# Mutating a minibinder against a gamma-glutamylcyclotransferase family protein

The target was a gamma-glutamylcyclotransferase family protein from Myxococcota.

Target sequence: MTGQKNAPTRRTASRSNPRAREVEPHTRVFVYGTLLAGERNHHLLEGARLVLEARTQPTFTLYDFGGFPGMVPGGDHAVPGEVYEVDEPALAAMDRLEGHPRFYQRTSIGLEDGTTVQAYVLRPDQVSHLPIIPSGSWRARYKGTPP

Starting binder sequence: MLPELFVPLFFEREDFSDEEEVLREVERQIREIIREEGDSEEIEFAVLLKVGGKWYPVVKDSDPFSLEEIKRMVREGLRRVLAAAEEEERRREQ

Predicted complex (target, then binder):
Amino acid sequence: MTGQKNAPTRRTASRSNPRAREVEPHTRVFVYGTLLAGERNHHLLEGARLVLEARTQPTFTLYDFGGFPGMVPGGDHAVPGEVYEVDEPALAAMDRLEGHPRFYQRTSIGLEDGTTVQAYVLRPDQVSHLPIIPSGSWRARYKGTPP
Amino acid sequence: MLPELFVPLFFEREDFSDEEEVLREVERQIREIIREEGDSEEIEFAVLLKVGGKWYPVVKDSDPFSLEEIKRMVREGLRRVLAAAEEEERRREQ
């Protein structure tokens, strides 16, 4: 049975180690779809710091699942989005939402400014049957649609 | 202030013998989530099915509906997706 529940994970109580003064790691994640500010899943990022608004390198294609997008390596889209600093619990919640690694793969990508961040991407073979979002932008997904 | 919960569910067609078995498992998982989290009208579901290596949205976004409405959407979505997947397979074989 491969169908799995993707219910939100309750945070477990953390256990401090008095011998370790570990700083909780933060990850920079680029979001470009339903996690964007003003989109329906943004609440998962309410505690995270917005680092910058950015575009990817112009080497992607954005596909439309009808209610959320999928970004795929290859093509000429510079996909606009937002970069957040997230802690481990927030990252785990995002991984669950995105079905990582079964659905989206979280991996390193390049932004236009040359920096590298984590993002949720799909492989071309997984989505080649879906429509492309011509603008390369989830927020601008209705631009370029014929009347 | 009511929490808004979005739950994507992922299924692979090849793990089931027929589409009715897929439907039953989707319904079982949705019932479990509703039982654990409360009223279904506060939960949005997305249902994705992998067929032939490709992901298809069976339910892209459900507004908070009754369980019966969600079940109807899943049935309709499965029919649509499996037809689309079969057409895609036929095109690839030509």

Every structure and outcome here reflects a computed view of the interface, not a laboratory measurement.

## 1. P8T, E12M and K60Q

Together, P8T, E12M and K60Q were expected to weaken binding. Methionine gave up the salt bridge from binder E12 to target R102. Binder P8 had rested against target L97, whereas threonine hydrogen-bonded to that residue's backbone, and position 60 stayed against target G66. The binder also shifted. The lost charge pair may have mattered, but no mutation could be blamed separately. The starting design was kept.

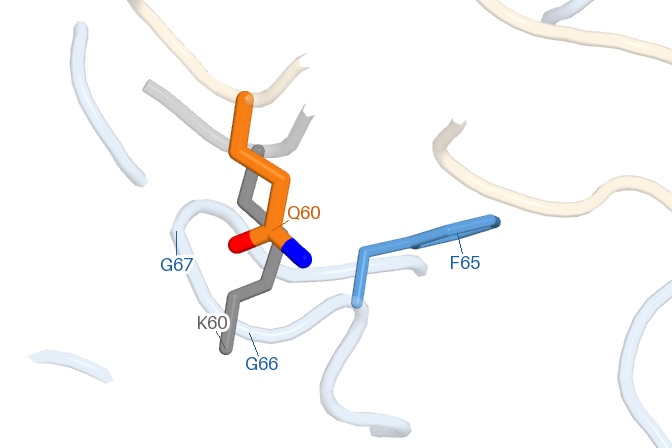
K60Q beside target F65, G66 and G67, with the old side chain gray, the new one orange and target residues blue. Only one of the repeated predictions is pictured each time, with dashes for its possible hydrogen bonds; only those that persist from model to model count as bonds in the text.

## 2. P8K

Binding was evaluated for P8K, which was predicted to help. On the binder's first strand, lysine kept proline's contact with target L97, reached F68 and formed a salt bridge with E98. Binder F10 also gained a backbone hydrogen bond to target R102. Lysine probably suited the site because its hydrocarbon stem could lie along nonpolar residues while its charged tip met the acid. This became the best design so far.

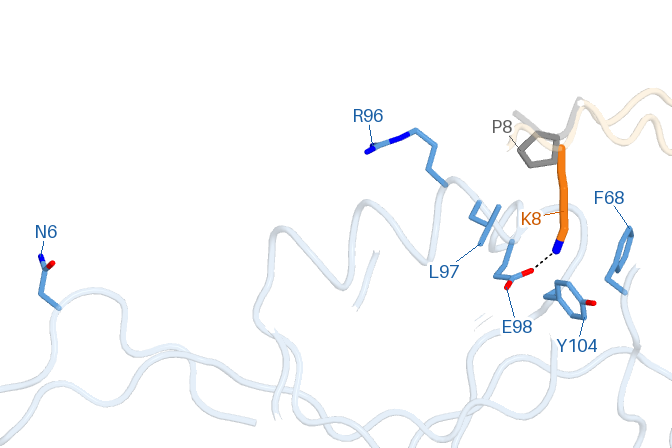
P8K with target F68, R96, L97, E98 and Y104.

## 3. E4P

With E4P, the modelled association seemed to hold. Both glutamate and proline only grazed target H43 from this binder loop. The backbone hydrogen bond from binder F10 to target R102 disappeared without evident cost. The mutation was not carried forward.

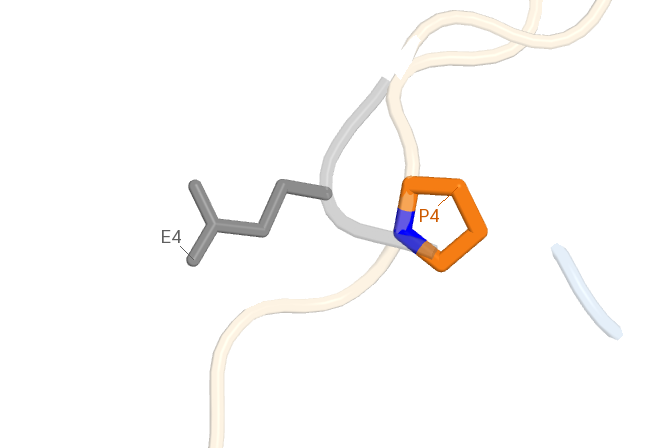
E4P, with no target residue near enough to draw.

## 4. G53K, W55V and D61L

Given G53K, W55V and D61L, the variant was expected to bind far more weakly than the best design so far. Binder W55, on the third strand, had lain against target F65, F103 and Q126, with backbone hydrogen bonds to Q126 and H129. Valine retained only the packing against Q126. Binder D61 lost its salt bridge to target R40, while binder K53 added a backbone hydrogen bond to target S128, and the binder shifted. Removing the broad aromatic ring plausibly contributed, though this was not tested alone.

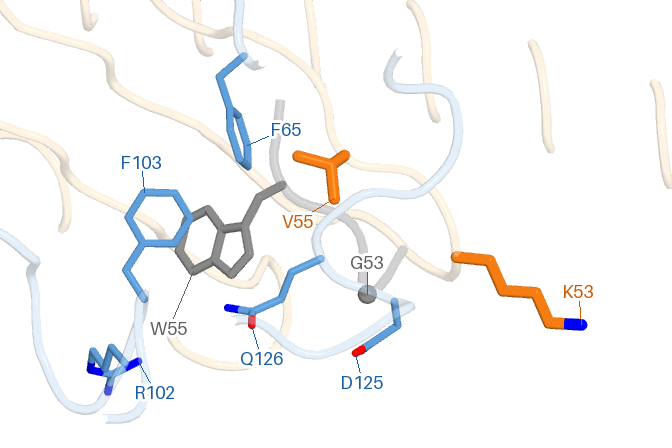
W55V and G53K with target F65, R102, F103, D125 and Q126.

## 5. F11M, K54Y and E88V

F11M, K54Y and E88V were predicted to weaken binding. At binder position 54, tyrosine kept the hydrogen bond to target S128 but replaced lysine's bond to the D125 backbone with simple packing. Binder positions 11 and 88 remained at the fringe of the interface. Elsewhere, binder D15 lost a salt bridge to target R102, so either polar loss could have contributed.

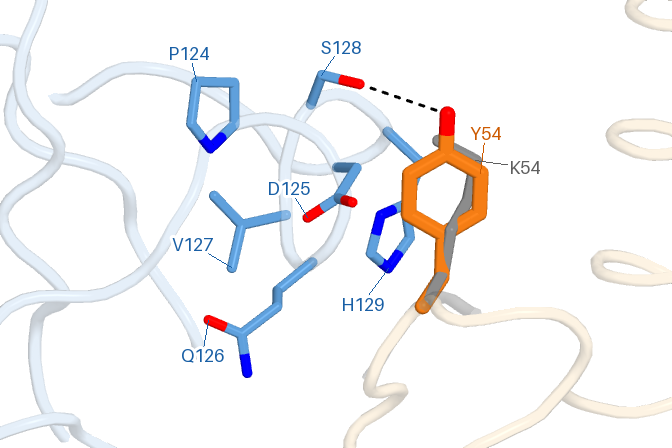
K54Y beside target residues P124 through H129.

## 6. K60E

When evaluated, K60E made little difference to predicted binding. Binder K60 had leaned on target G66, whereas glutamate only brushed F65 and G66. Neither formed a salt bridge with the target, which may explain why this loop tolerated charge reversal. The P8K design was retained.

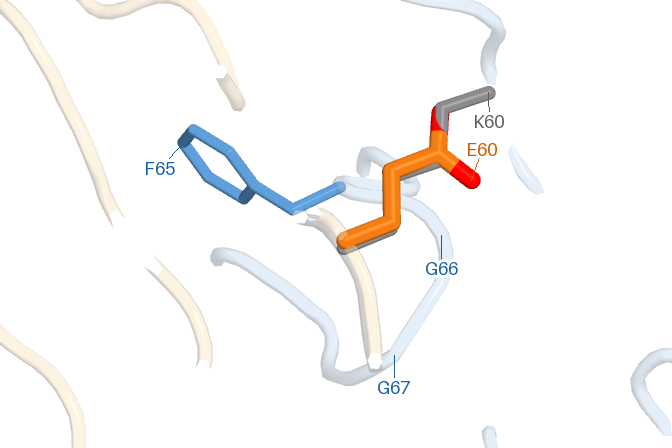
K60E near target F65, G66 and G67.

## 7. K54A

With K54A, the computed association seemed to deteriorate. Binder K54 had hydrogen-bonded to target S128 and the D125 backbone while lying along Q126 and H129. Alanine touched only Q126. A methyl group apparently lacked both the reach and the hydrogen-bond donor to engage this target loop.

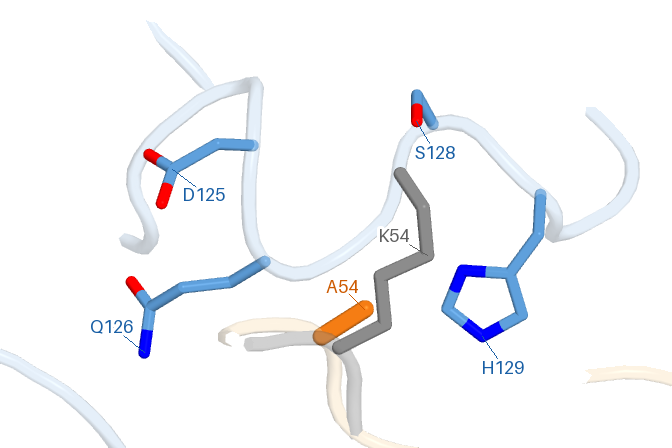
K54A with target D125, Q126, S128 and H129.

## 8. K54Y

Given K54Y alone, the variant was expected to fall short of the best design so far in binding. Tyrosine sat against target D125, Q126 and H129 but made neither of lysine's hydrogen bonds, and binder W55 lost contact with target F65. Bulk therefore seemed a poor substitute for a flexible side chain ending in an amine.

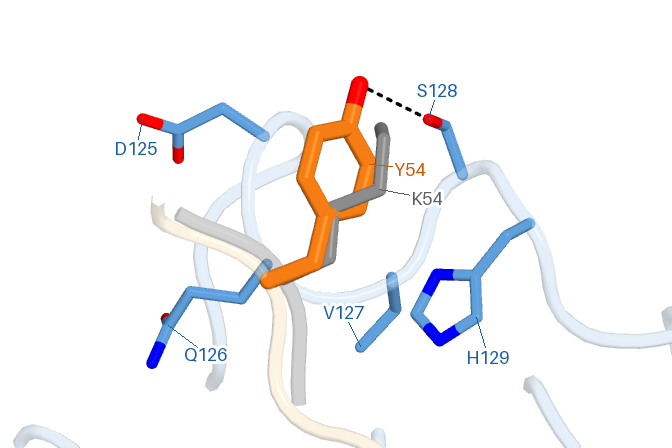
K54Y with target D125, Q126, V127, S128 and H129.

## 9. F6L

F6L was expected to improve binding. Binder F6, on the first strand, had packed against target R40 and N41. Leucine stayed against R40 and made a backbone hydrogen bond to N41. Nearby, binder E4 gained a backbone hydrogen bond to target H43, and binder L5 settled against the same histidine. Binder K8 reached target F103, although binder F10 left target E98. The smaller side chain may have let the backbone approach more closely. F6L joined P8K in the best design so far.

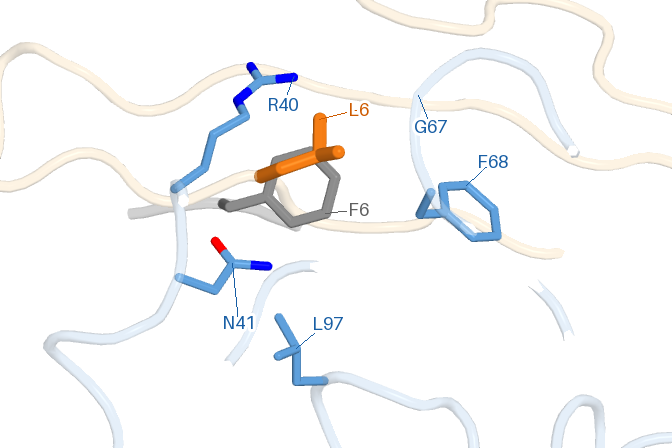
F6L among target R40, N41, G67, F68 and L97.

## 10. G53D

Binding was computed for G53D, which neither clearly helped nor hurt. Binder G53 had scarcely met target D125 and Q126. Aspartate made contact with D125, but brought like charges together, and binder K54 lost its bond to that residue's backbone. The added packing may have offset these costs. Glycine was retained.

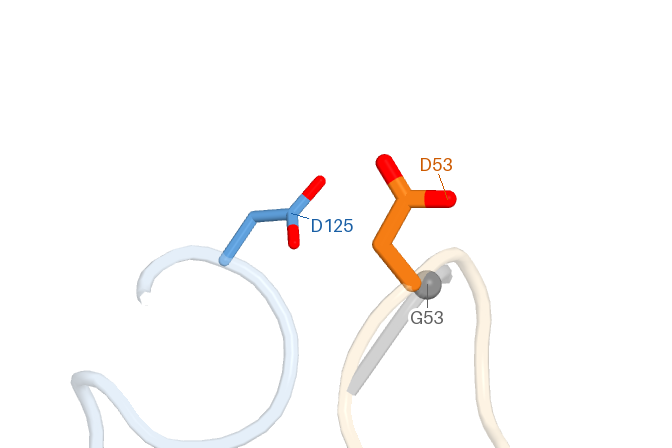
G53D beside target D125.

## 11. Y56M

With Y56M, the predicted association appeared to weaken. Both side chains rested on target H129 from the binder's third strand. Binder L6 and P57 gained contacts with target F68 and L130, respectively, while binder E4 lost its bond to target H43. A flat ring may suit the histidine better, but the contacts did not clearly explain the decline.

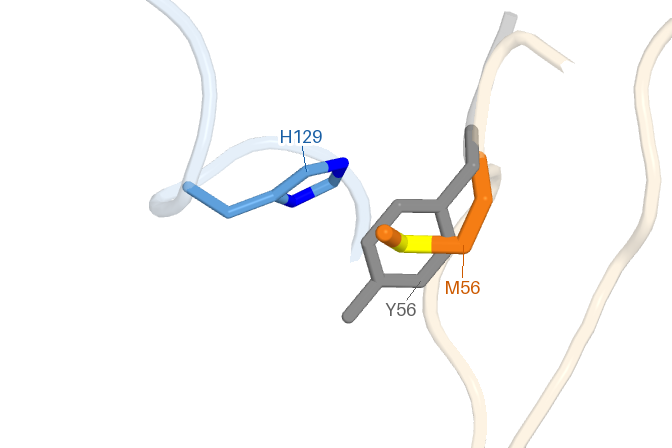
Y56M beside target H129.

## 12. E44R

Given E44R, the variant was expected to bind about as well as the best design so far. On the binder's second strand, a salt bridge to target R40 gave way to neighbouring positive charges. The contacts did not explain why this was tolerated, though water can screen exposed charges. The mutation was not kept.

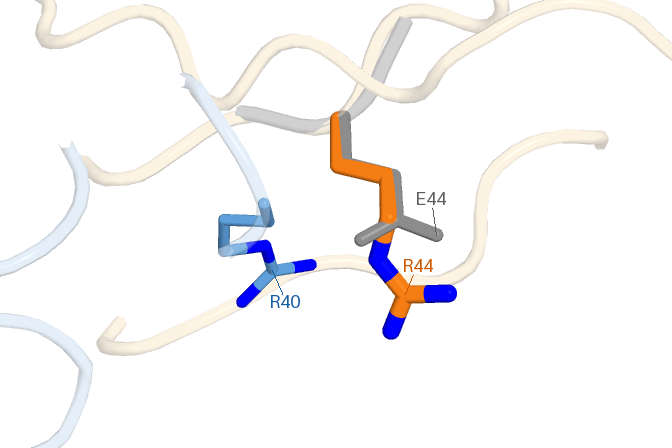
E44R beside target R40.

## 13. F10D

F10D was predicted to weaken binding greatly. Binder F10, on the first strand, had covered target G99, R102 and F103. Aspartate still touched R102 and F103 and formed a salt bridge with R102, but lost the G99 contact and the backbone hydrogen bond to R102. The new charge pair probably could not repay the loss of aromatic surface and the cost of stripping water from a carboxylate.

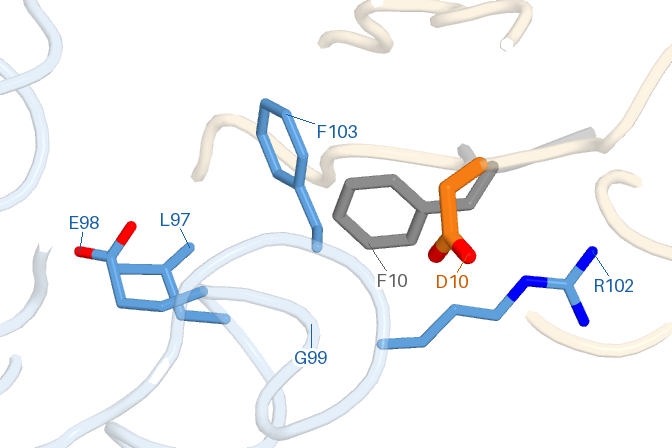
F10D with target L97, E98, G99, R102 and F103.

## 14. E12D, L48V and E93R

Evaluated together, E12D, L48V and E93R left predicted binding about level. The shorter acid at binder position 12 lost its salt bridge to target R102. On the second strand, V48 preserved leucine's contacts with target F65, F68 and F103, and binder A46 now reached F68 too. Binder position 93 had no lasting target contact before or after. Gains and losses may have cancelled, and the variant was set aside.

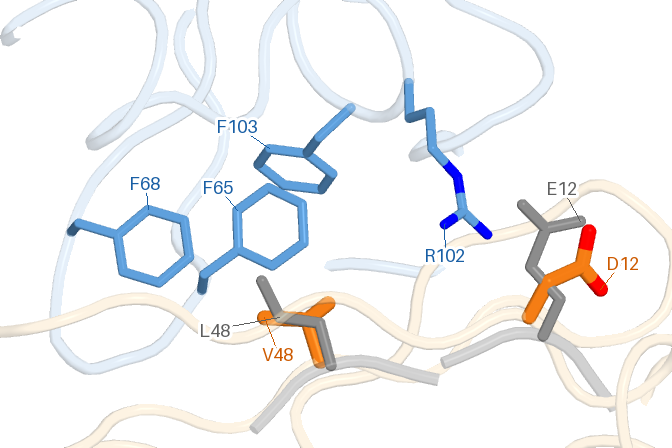
L48V and E12D with target F65, F68, R102 and F103.

## 15. L48F

With L48F, the modelled association seemed to deteriorate sharply. Binder L48 had nestled against target F65, F68 and F103. With phenylalanine, the binder could not be placed reliably, so no new contacts could be read. The rigid ring was perhaps too large for this aromatic cluster.

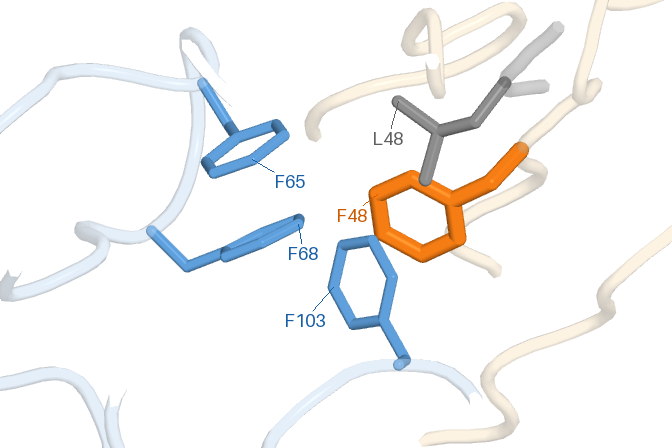
L48F with target F65, F68 and F103.

## 16. L48R

Given L48R, the variant was expected to fall far behind the best design so far in binding. Arginine still touched target F65 and F68 and hydrogen-bonded to the F65 backbone, but no longer met F103. Binder K50 also came near the like-charged target R123. A long, charged side chain probably fitted poorly in this nonpolar patch.

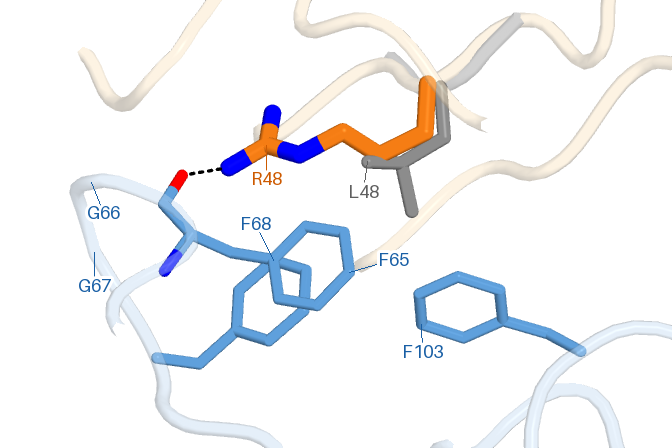
L48R with target F65, G66, G67, F68 and F103.

## 17. P3V, K8Y and K50L

P3V, K8Y and K50L were expected to weaken binding severely. Binder Y8 hydrogen-bonded to target T34 and lay against F68 and L97, but gave up lysine's salt bridge to E98 and contact with F103. Binder position 3 lost target H43, and position 50 lost its faint touch on target Q126. The missing salt bridge was a plausible cause, although the mutations were not separated.

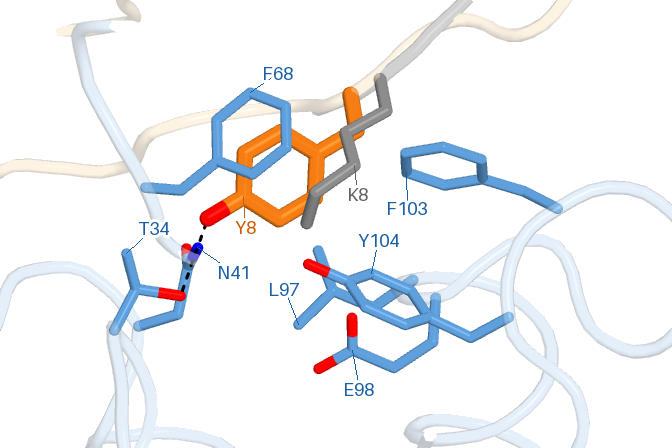
K8Y among target T34, N41, F68, L97, E98, F103 and Y104.

## 18. L5P, L48V and K60E

Binding was evaluated for L5P, L48V and K60E, which together were predicted to help. Each position kept its target partners: H43 for binder P5, the F65, F68 and F103 cluster for binder V48, and G66 for binder E60. Binder L2 and L6 gained contacts with target G38 and G67, respectively, and the backbone bond from binder E4 moved from target H43 to R40. Binder K8 lost target F103, and binder W55 lost target R102.

Proline may have stiffened the N-terminal loop in a useful shape, since the other mutations had appeared in neutral variants, but it was never tested alone. All three were kept.

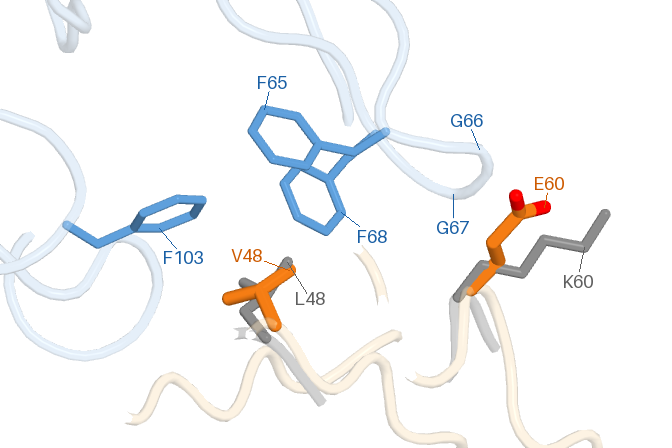
L48V and K60E with target F65, G66, G67, F68 and F103.

## The resulting design

The best design overall was variant 18, carrying L5P, F6L, P8K, L48V and K60E. It was predicted to bind far better than the starting design, and its interface was modelled with confidence.

Final binder sequence: MLPEPLVKLFFEREDFSDEEEVLREVERQIREIIREEGDSEEIEFAVVLKVGGKWYPVVEDSDPFSLEEIKRMVREGLRRVLAAAEEEERRREQ

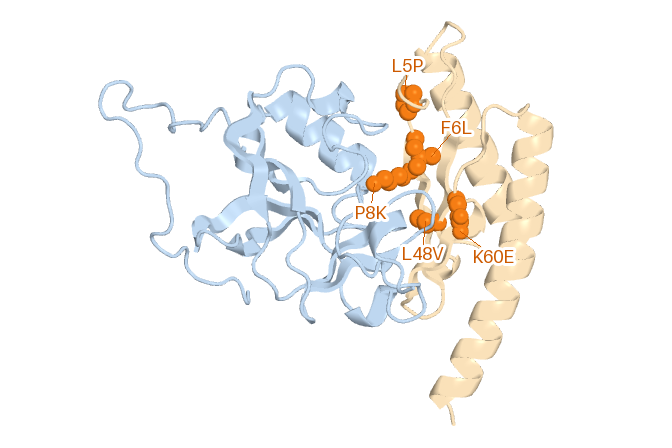
The whole final complex, with the target pale blue, the binder pale orange and side chains that differ from the start as orange spheres.

## What the predictions favored

At the centre, the predictions favored nonpolar cover for target F65, F68 and F103. Binder position 48 accepted leucine or valine, whereas phenylalanine and arginine fared far worse. Aromatic F10 and W55 completed the binder's side of this patch. An acid at position 10 was strongly disfavored, while the case against shrinking W55 rested on a combined variant.

Around that centre, they favored lysine at binder position 8 to pair with target E98, and lysine at 54, over alanine or tyrosine, to hydrogen-bond with target D125 and S128. Binder position 56 preferred tyrosine to methionine against target H129. Leucine at binder position 6, possibly helped by proline at 5, suited the target stretch from G38 to H43.

Charge changes at binder positions 44, 53 and 60 mattered little individually. The trade to avoid was giving up well-fitted nonpolar packing for a new salt bridge or hydrogen bond, which at positions 10 and 48 came with much weaker predicted binding.